# Substitutions in a minibinder against Protein trl

The target is Protein trl from *Helicobacter pylori*.

Target sequence: MSGCASSSPTGTLITMVTMPVSGNDAQYSKEGRASCWSVFSLVAAGNCSVEKAAKSGGVTKIKMVSRETNNFLGIVGKYTTIVQGD

Starting binder: SPSAEELKKAANKVVDAIADFMYEQVEKMDKDPEVLEDDKKSIDAIVIALKILIDILVELINNGGGGAAAALHVTIEFYDPEDDIYVYAKLQ

The predicted pose of the binder on its target:
């Protein structure tokens, strides 16, 4: 999936938020990450909010938000919110 | 009952094995020490929540698992302000 996407209001898919910058590339100096986990679709814990991710990386001007999903045998899931900006 | 106790022990071993696996993954994946620590706290919360669910299930088995168990819906949601993590657990 290439290009810029402004938002995903459905909350069920990977969302890429690109803040206005010139051209097709966003320049950023800082990146923050925050993760939450699930096991057996029974238990979930952590903090994968955009706020936590921004604070973790010291990001005060958010330019891009993306989500990384890692699945381990369909049993364990890790969901990482990635915030990039300045 | 001995069978409920054996089931509890086996379930707890599975939870511990999953936790060990998760710890191995975060050590490889998280390069930022602060992020790594947050992930370990999340894994600890996962383990606690799973063991609570196991305890609830074992209690139901020991009490016969009657009609109340057939209607059981357990949802656990809380926020830990010290660790800044949310916890959700569900049993139906």
């Amino acid at each position: 999936m290439s290009g810029c996407a402004s938002s995903s209001p459905t909350g069920t898919l990977i969302t890429m938020v690109t803040m206005p910058v010139s051209g097709n590339d966003a320049q950023y100096s800082k990146e923050g990450r925050a993760s939450c986990w699930s096991v057996f679709s029974l238990v979930a814990a952590g903090n994968c909010s955009v706020e936590k991710a921004a604070k973790s990386g010291g990001v005060t001007k958010i330019k891009m938000v993306s989500r990384e999903t890692n699945n381990f045998l369909g049993i364990v899931g890790k969901y990482t919110t990635i915030v990039q900006g300045d | 009952s001995p069978s409920a106790e054996e089931l509890k022990k086996a379930a707890n071993k599975v939870v511990d094995a999953i936790a060990d696996f998760m710890y191995e993954q975060v050590e490889k994946m998280d390069k930022d020490p602060e992020v790594l620590e947050d992930d370990k706290k999340s894994i600890d919360a996962i383990v606690i929540a799973l063991k609570i669910l196991i305890d609830i299930l074992v209690e139901l088995i020991n009490n016969g698992g009657g009609g109340a168990a057939a209607a059981l819906h357990v949802t656990i949601e809380f926020y830990d302000p010290e660790d800044d993590i949310y916890v959700y657990a569900k049993l139906q």

All structures and outcomes here are computed predictions, with nothing measured in the laboratory.

## The binder's helices and edge strand

What does Asp39→Trp + Ile46→Glu do to the starting binder? It ranks far worse. Originally, binder Asp39 hydrogen-bonds to target Trp37 and forms a salt bridge with target Lys78, while binder Ile46 nestles among target Trp37, Val39, Val43 and Ala45. Losing that polar pairing or putting a charge in this hydrophobic patch could be costly, but the variant cannot be placed reliably, so its contacts are unknown.

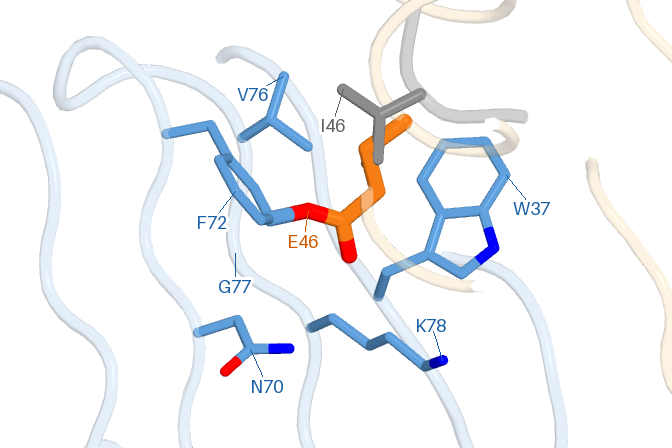
Ile46→Glu near target Trp37, Phe72 and Val76, with the old binder overlaid on the new pose (old side chain gray, new orange, target residues blue). Throughout, dashed lines are the polar contacts of just the one model drawn; a bond that most other predictions lack is treated as absent in the text.

How does the binder fare with Asp39→Thr + Ser42→Leu + Lys90→Leu? The set is predicted to be strongly deleterious, again with no dependable placement. Threonine lacks aspartate's charge, and leucine might crowd the spot where binder Ser42 skims target Ser35, Trp37, Ala45 and Gly46. Binder Lys90 bonds to target Leu42 through its backbone, which leucine could also do. The three effects cannot be separated.

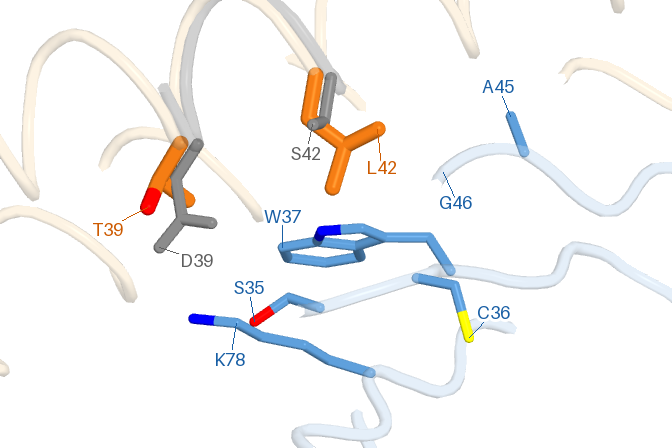
Ser42→Leu and Asp39→Thr near target Ser35, Trp37 and Lys78, with the old binder overlaid on the new pose.

What follows from Gln25→Phe + Tyr86→Ser? The pair is predicted to be neutral. In the binder's first helix, phenylalanine meets target Phe72 as glutamine does. On its second strand, serine gives up contact with target Asn47 but retains the backbone hydrogen bond to target Gly46, suggesting that the main chain matters most here.

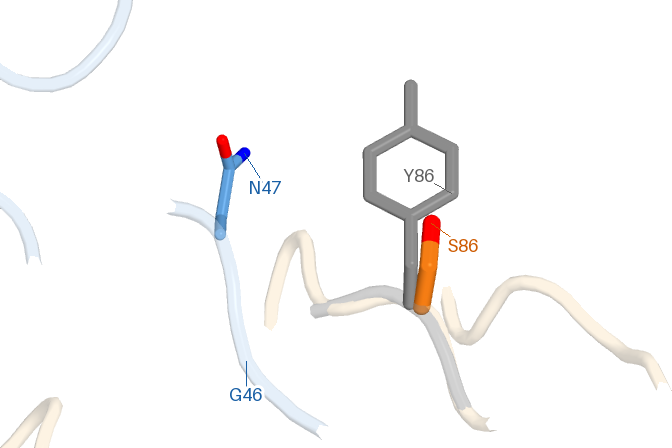
Tyr86→Ser beside target Gly46 and Asn47.

Where does Asp39→Pro + Tyr86→Glu rank? Far worse than the start, and its position on the target is uncertain. Proline cannot replace the salt bridge to target Lys78 and may distort the binder's second helix, although a cost from the glutamate cannot be excluded.

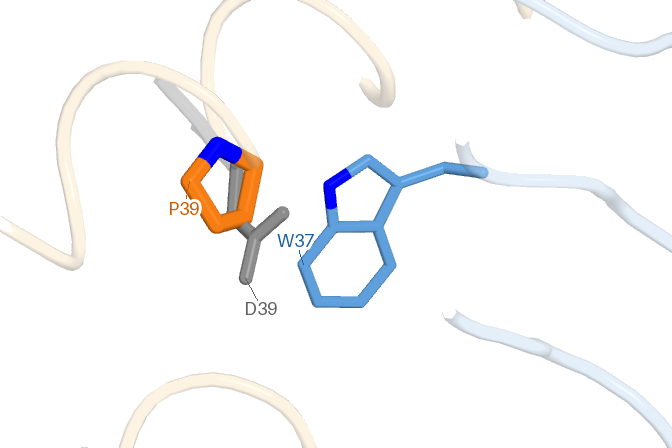
Asp39→Pro near target Trp37, with the old binder overlaid on the new pose.

What is the effect of Met22→Leu + Gln25→Leu + Ser42→His? The modelled interaction gets much weaker. Binder Met22 spans target Trp37, Val39 and Val76, whereas the shorter, branched leucine reaches only Val76. Binder Leu25 still meets target Phe72, but binder Ile18, Phe21 and Met29 each lose a partner. Poorer seating of the first helix may outweigh the gains, which include a hydrogen bond from binder His42 to the backbone of target Ser35.

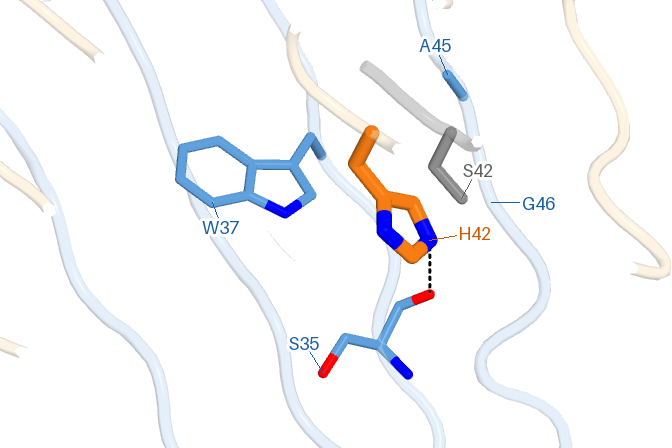
Ser42→His among target Ser35, Trp37, Ala45 and Gly46.

## Around target Lys52, Trp37 and Lys78

What happens with Asp38→Gln in the binder's second helix? It ranks slightly better and replaces the start as the best design so far. A salt bridge with target Lys52 becomes a packing contact, and binder Val87 gains contact with target Ala45. Binder Asp84 also pairs with that lysine, which may make a second negative charge unnecessary.

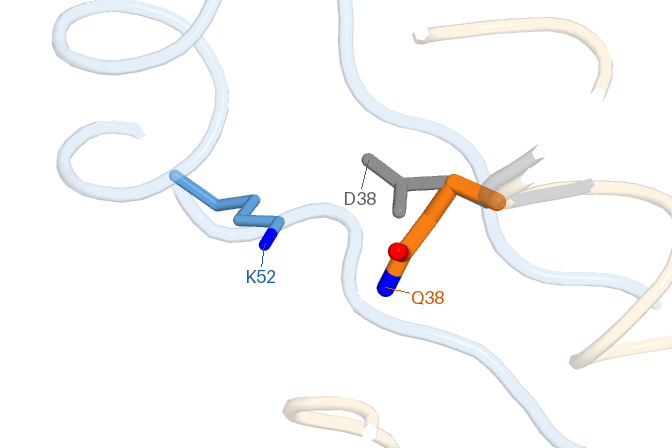
Asp38→Gln beside target Lys52.

And Asp39→Thr alone, one residue along? This is predicted to impair binding severely. Threonine still rests against target Trp37, but loses both the hydrogen bond to it and the salt bridge to target Lys78. Binder Asp30 loses its own bridge to that lysine too. This trial isolates position 39 and suggests that its carboxylate organizes the surrounding contacts.

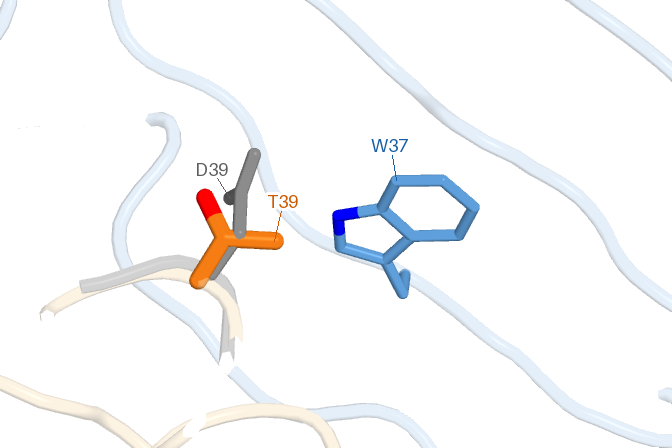
Asp39→Thr near target Trp37, with the old binder overlaid on the new pose.

How does Ile85→Leu on the binder's second strand compare? It ranks about the same and is not kept. Isoleucine touches target Ala45 and Gly46, leucine only Gly46. Binder Val87 also loses target Ala45, so this packing appears dispensable.

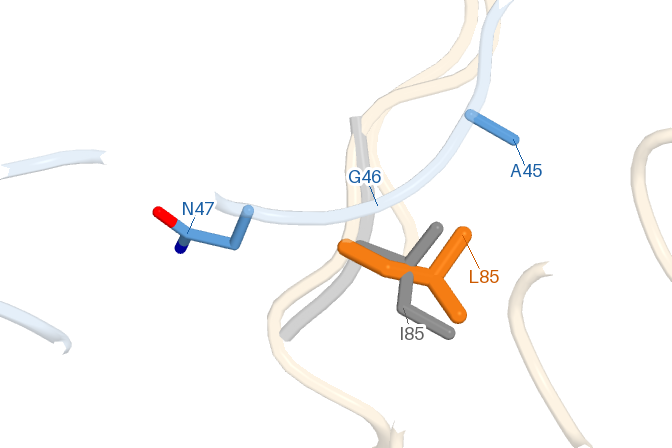
Ile85→Leu beside target Ala45, Gly46 and Asn47.

What does Met29→Glu + Thr75→Val do? The variant is predicted to bind more weakly. Binder Met29 lies against target Asn70, Phe72 and Lys78, while glutamate merely grazes target Leu13. Binder Asp39 also loses its hydrogen bond to target Trp37. Position 75 has no lasting target contact in either form, making the loss of methionine's packing the likelier, though unproven, cause.

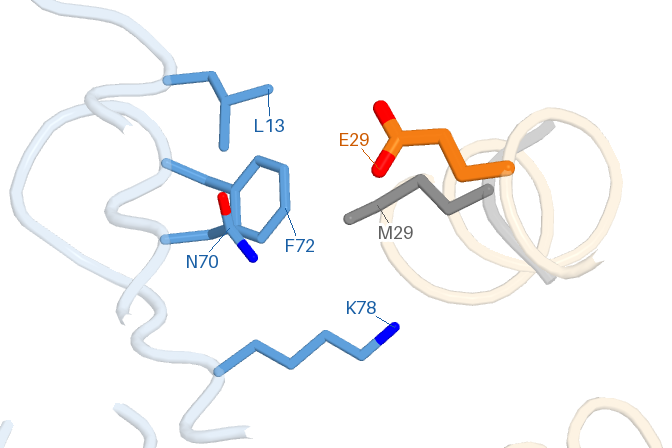
Met29→Glu with target Leu13, Asn70, Phe72 and Lys78.

What comes of Val14→Leu + Val26→Ala + Ala45→Asn in the binder's helices? The combination is predicted to be beneficial, and all three join Gln38 in the best design so far. Binder position 26 still touches target Trp37, position 45 still brushes target Ala45, and position 14 stays out of steady contact. Binder Ile43 now reaches target Trp37. The smaller alanine may let the helices settle around that ring, but no substitution can be credited alone.

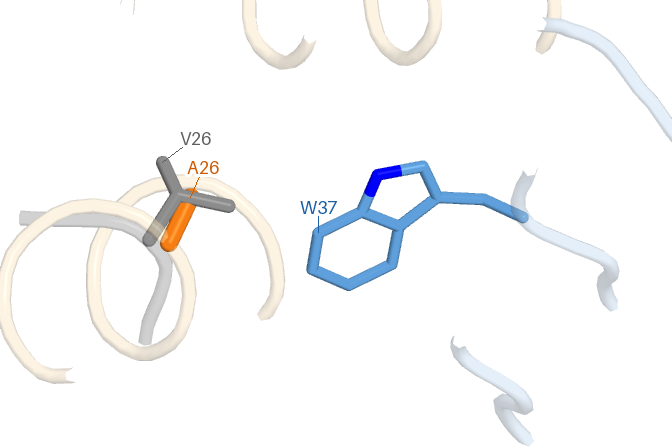
Val26→Ala beside target Trp37.

## The rim of the interface and the binder's loops

How does the binder respond to Asp32→Asn + Asp83→Asn? The modelled interaction is essentially unchanged, and the pair is set aside. Binder Asn32 gains a glancing contact with target Ser56, while position 83 remains at the fringe of target Lys52. Neither aspartate forms a salt bridge with the target, which may explain the tolerance.

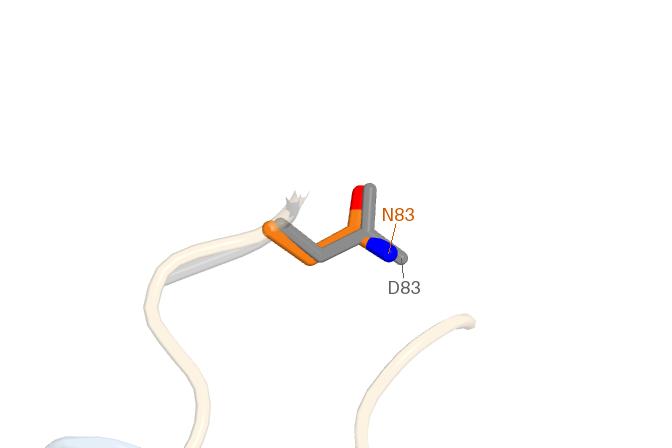
Asp83→Asn, with no target residue close enough to draw.

What about Phe21→Gly + Met29→Gln in the first helix? It probably ranks worse and is not kept. Glycine removes the binder's aromatic contact with target Phe72 and tends to loosen helices. Glutamine trades methionine's packing against target Asn70, Phe72 and Lys78 for a hydrogen bond to that lysine, perhaps too little compensation.

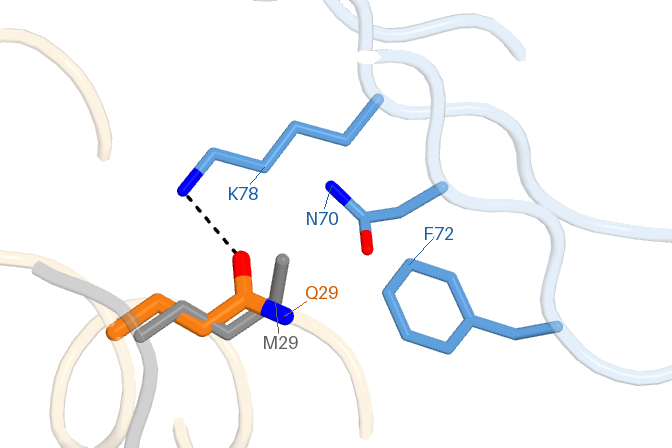
Met29→Gln with target Asn70, Phe72 and Lys78.

Where does Tyr86→Trp leave the design? The substitution is predicted to be neutral, so tyrosine stays. Like serine earlier, tryptophan keeps the backbone bond to target Gly46 and loses contact with target Asn47. Similar results with such different sizes support a mainly backbone role.

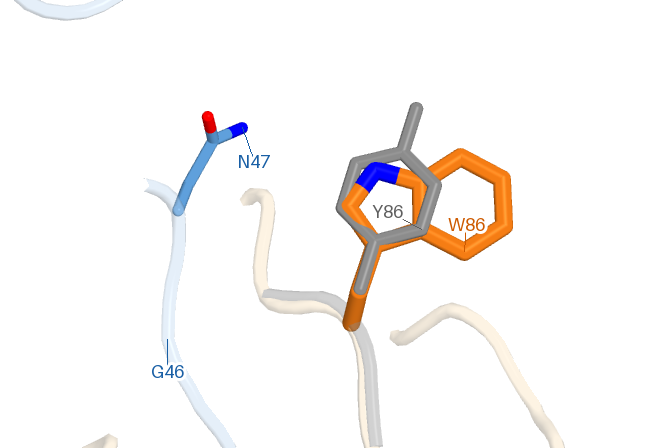
Tyr86→Trp beside target Gly46 and Asn47.

What does Leu72→Lys do in a binder loop? The ranking hardly moves, and leucine is retained. Neither residue engages the target steadily, so the added charge presumably has no partner there.

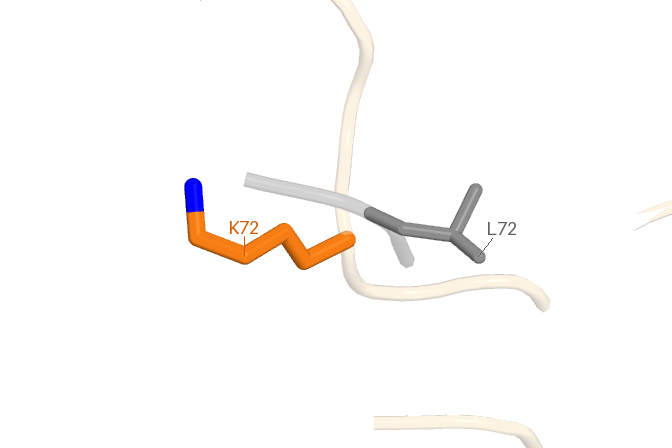
Leu72→Lys, with no target residue close enough to draw.

How does Asp32→Asn + Leu60→Ala fare? It is predicted to improve binding slightly, and both substitutions enter the best design so far. Binder Asn32 again comes lightly against target Ser56, while position 60, in the second helix, has no persistent target contact before or after. These contacts do not explain the gain.

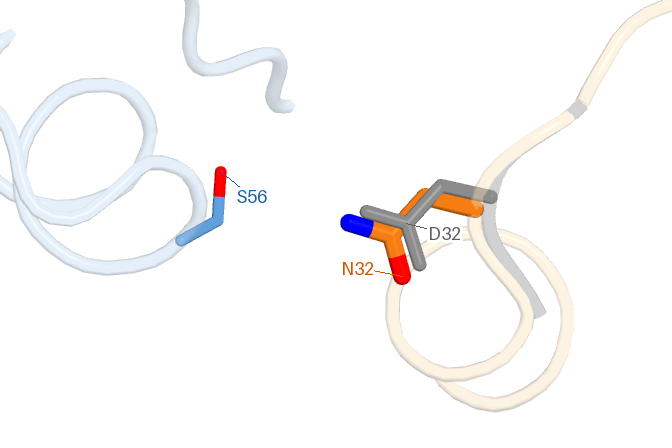
Asp32→Asn near target Ser56.

## Along the target strand from Val43 to Gly46

What results from Ile46→Val + Ile48→Lys + Phe78→Tyr? The set is predicted to be neutral and is not carried forward. Binder Val46 preserves isoleucine's contacts with target Trp37, Val39, Val43 and Ala45, so a slightly smaller hydrophobic side chain seems sufficient. The other two positions make no regular contact with the target in either form.

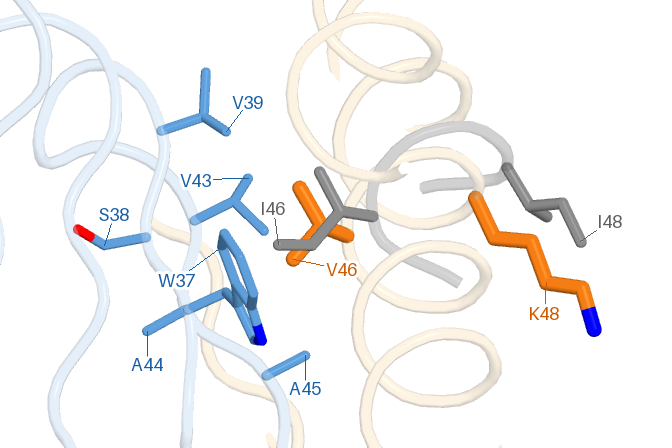
Ile46→Val and Ile48→Lys with target Trp37, Val39, Val43 and Ala45.

What is the effect of Ile85→Gln? It ranks level with the best design so far, which stands. Glutamine adds a hydrogen bond to the backbone of target Gly46 but loses contact with target Ala45, and binder Ile43 parts from target Trp37. Gains and losses may cancel; together with the leucine variant, this suggests a tolerant position.

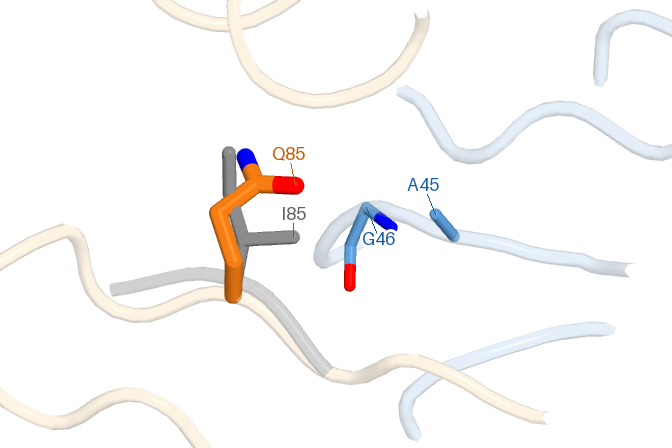
Ile85→Gln beside target Ala45 and Gly46.

## The whole interface

The best design overall carries Val14→Leu + Val26→Ala + Asp32→Asn + Asp38→Gln + Ala45→Asn + Leu60→Ala. It ranks far better than the start, and its interface is predicted with confidence.

Final binder: SPSAEELKKAANKLVDAIADFMYEQAEKMDKNPEVLEQDKKSIDNIVIALKILIDILVEAINNGGGGAAAALHVTIEFYDPEDDIYVYAKLQ

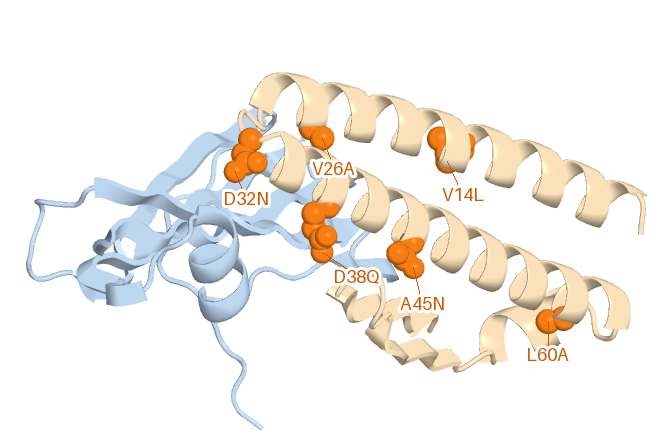
The final complex, with the target pale blue, the binder pale orange and side chains that differ from the start as orange spheres.

The predictions favor an aspartate at binder position 39, engaging target Trp37 and sharing target Lys78 with binder Asp30. They also favor hydrophobic coverage of target Trp37, Val39, Phe40 and Val43, supplied by binder Ile18, Met22, Ile43, Ala49, Leu50 and isoleucine or valine at 46. Binder Phe21 and Met29 extend the packing toward target Phe72 and Lys78. A small side chain suffices at binder position 26, and neutral glutamine is slightly preferred at 38, with binder Asp84 supplying the salt bridge to target Lys52.

Binder positions 86, 88 and 90 pair backbone to backbone with target Gly46, Ala44 and Leu42, and side chains can vary at binder 85 and 86. Above all, the predictions argue against replacing binder Asp39. Combined substitutions also suggest avoiding charge at 46, bulk at 42, a shorter side chain at 22 and polar residues at 29.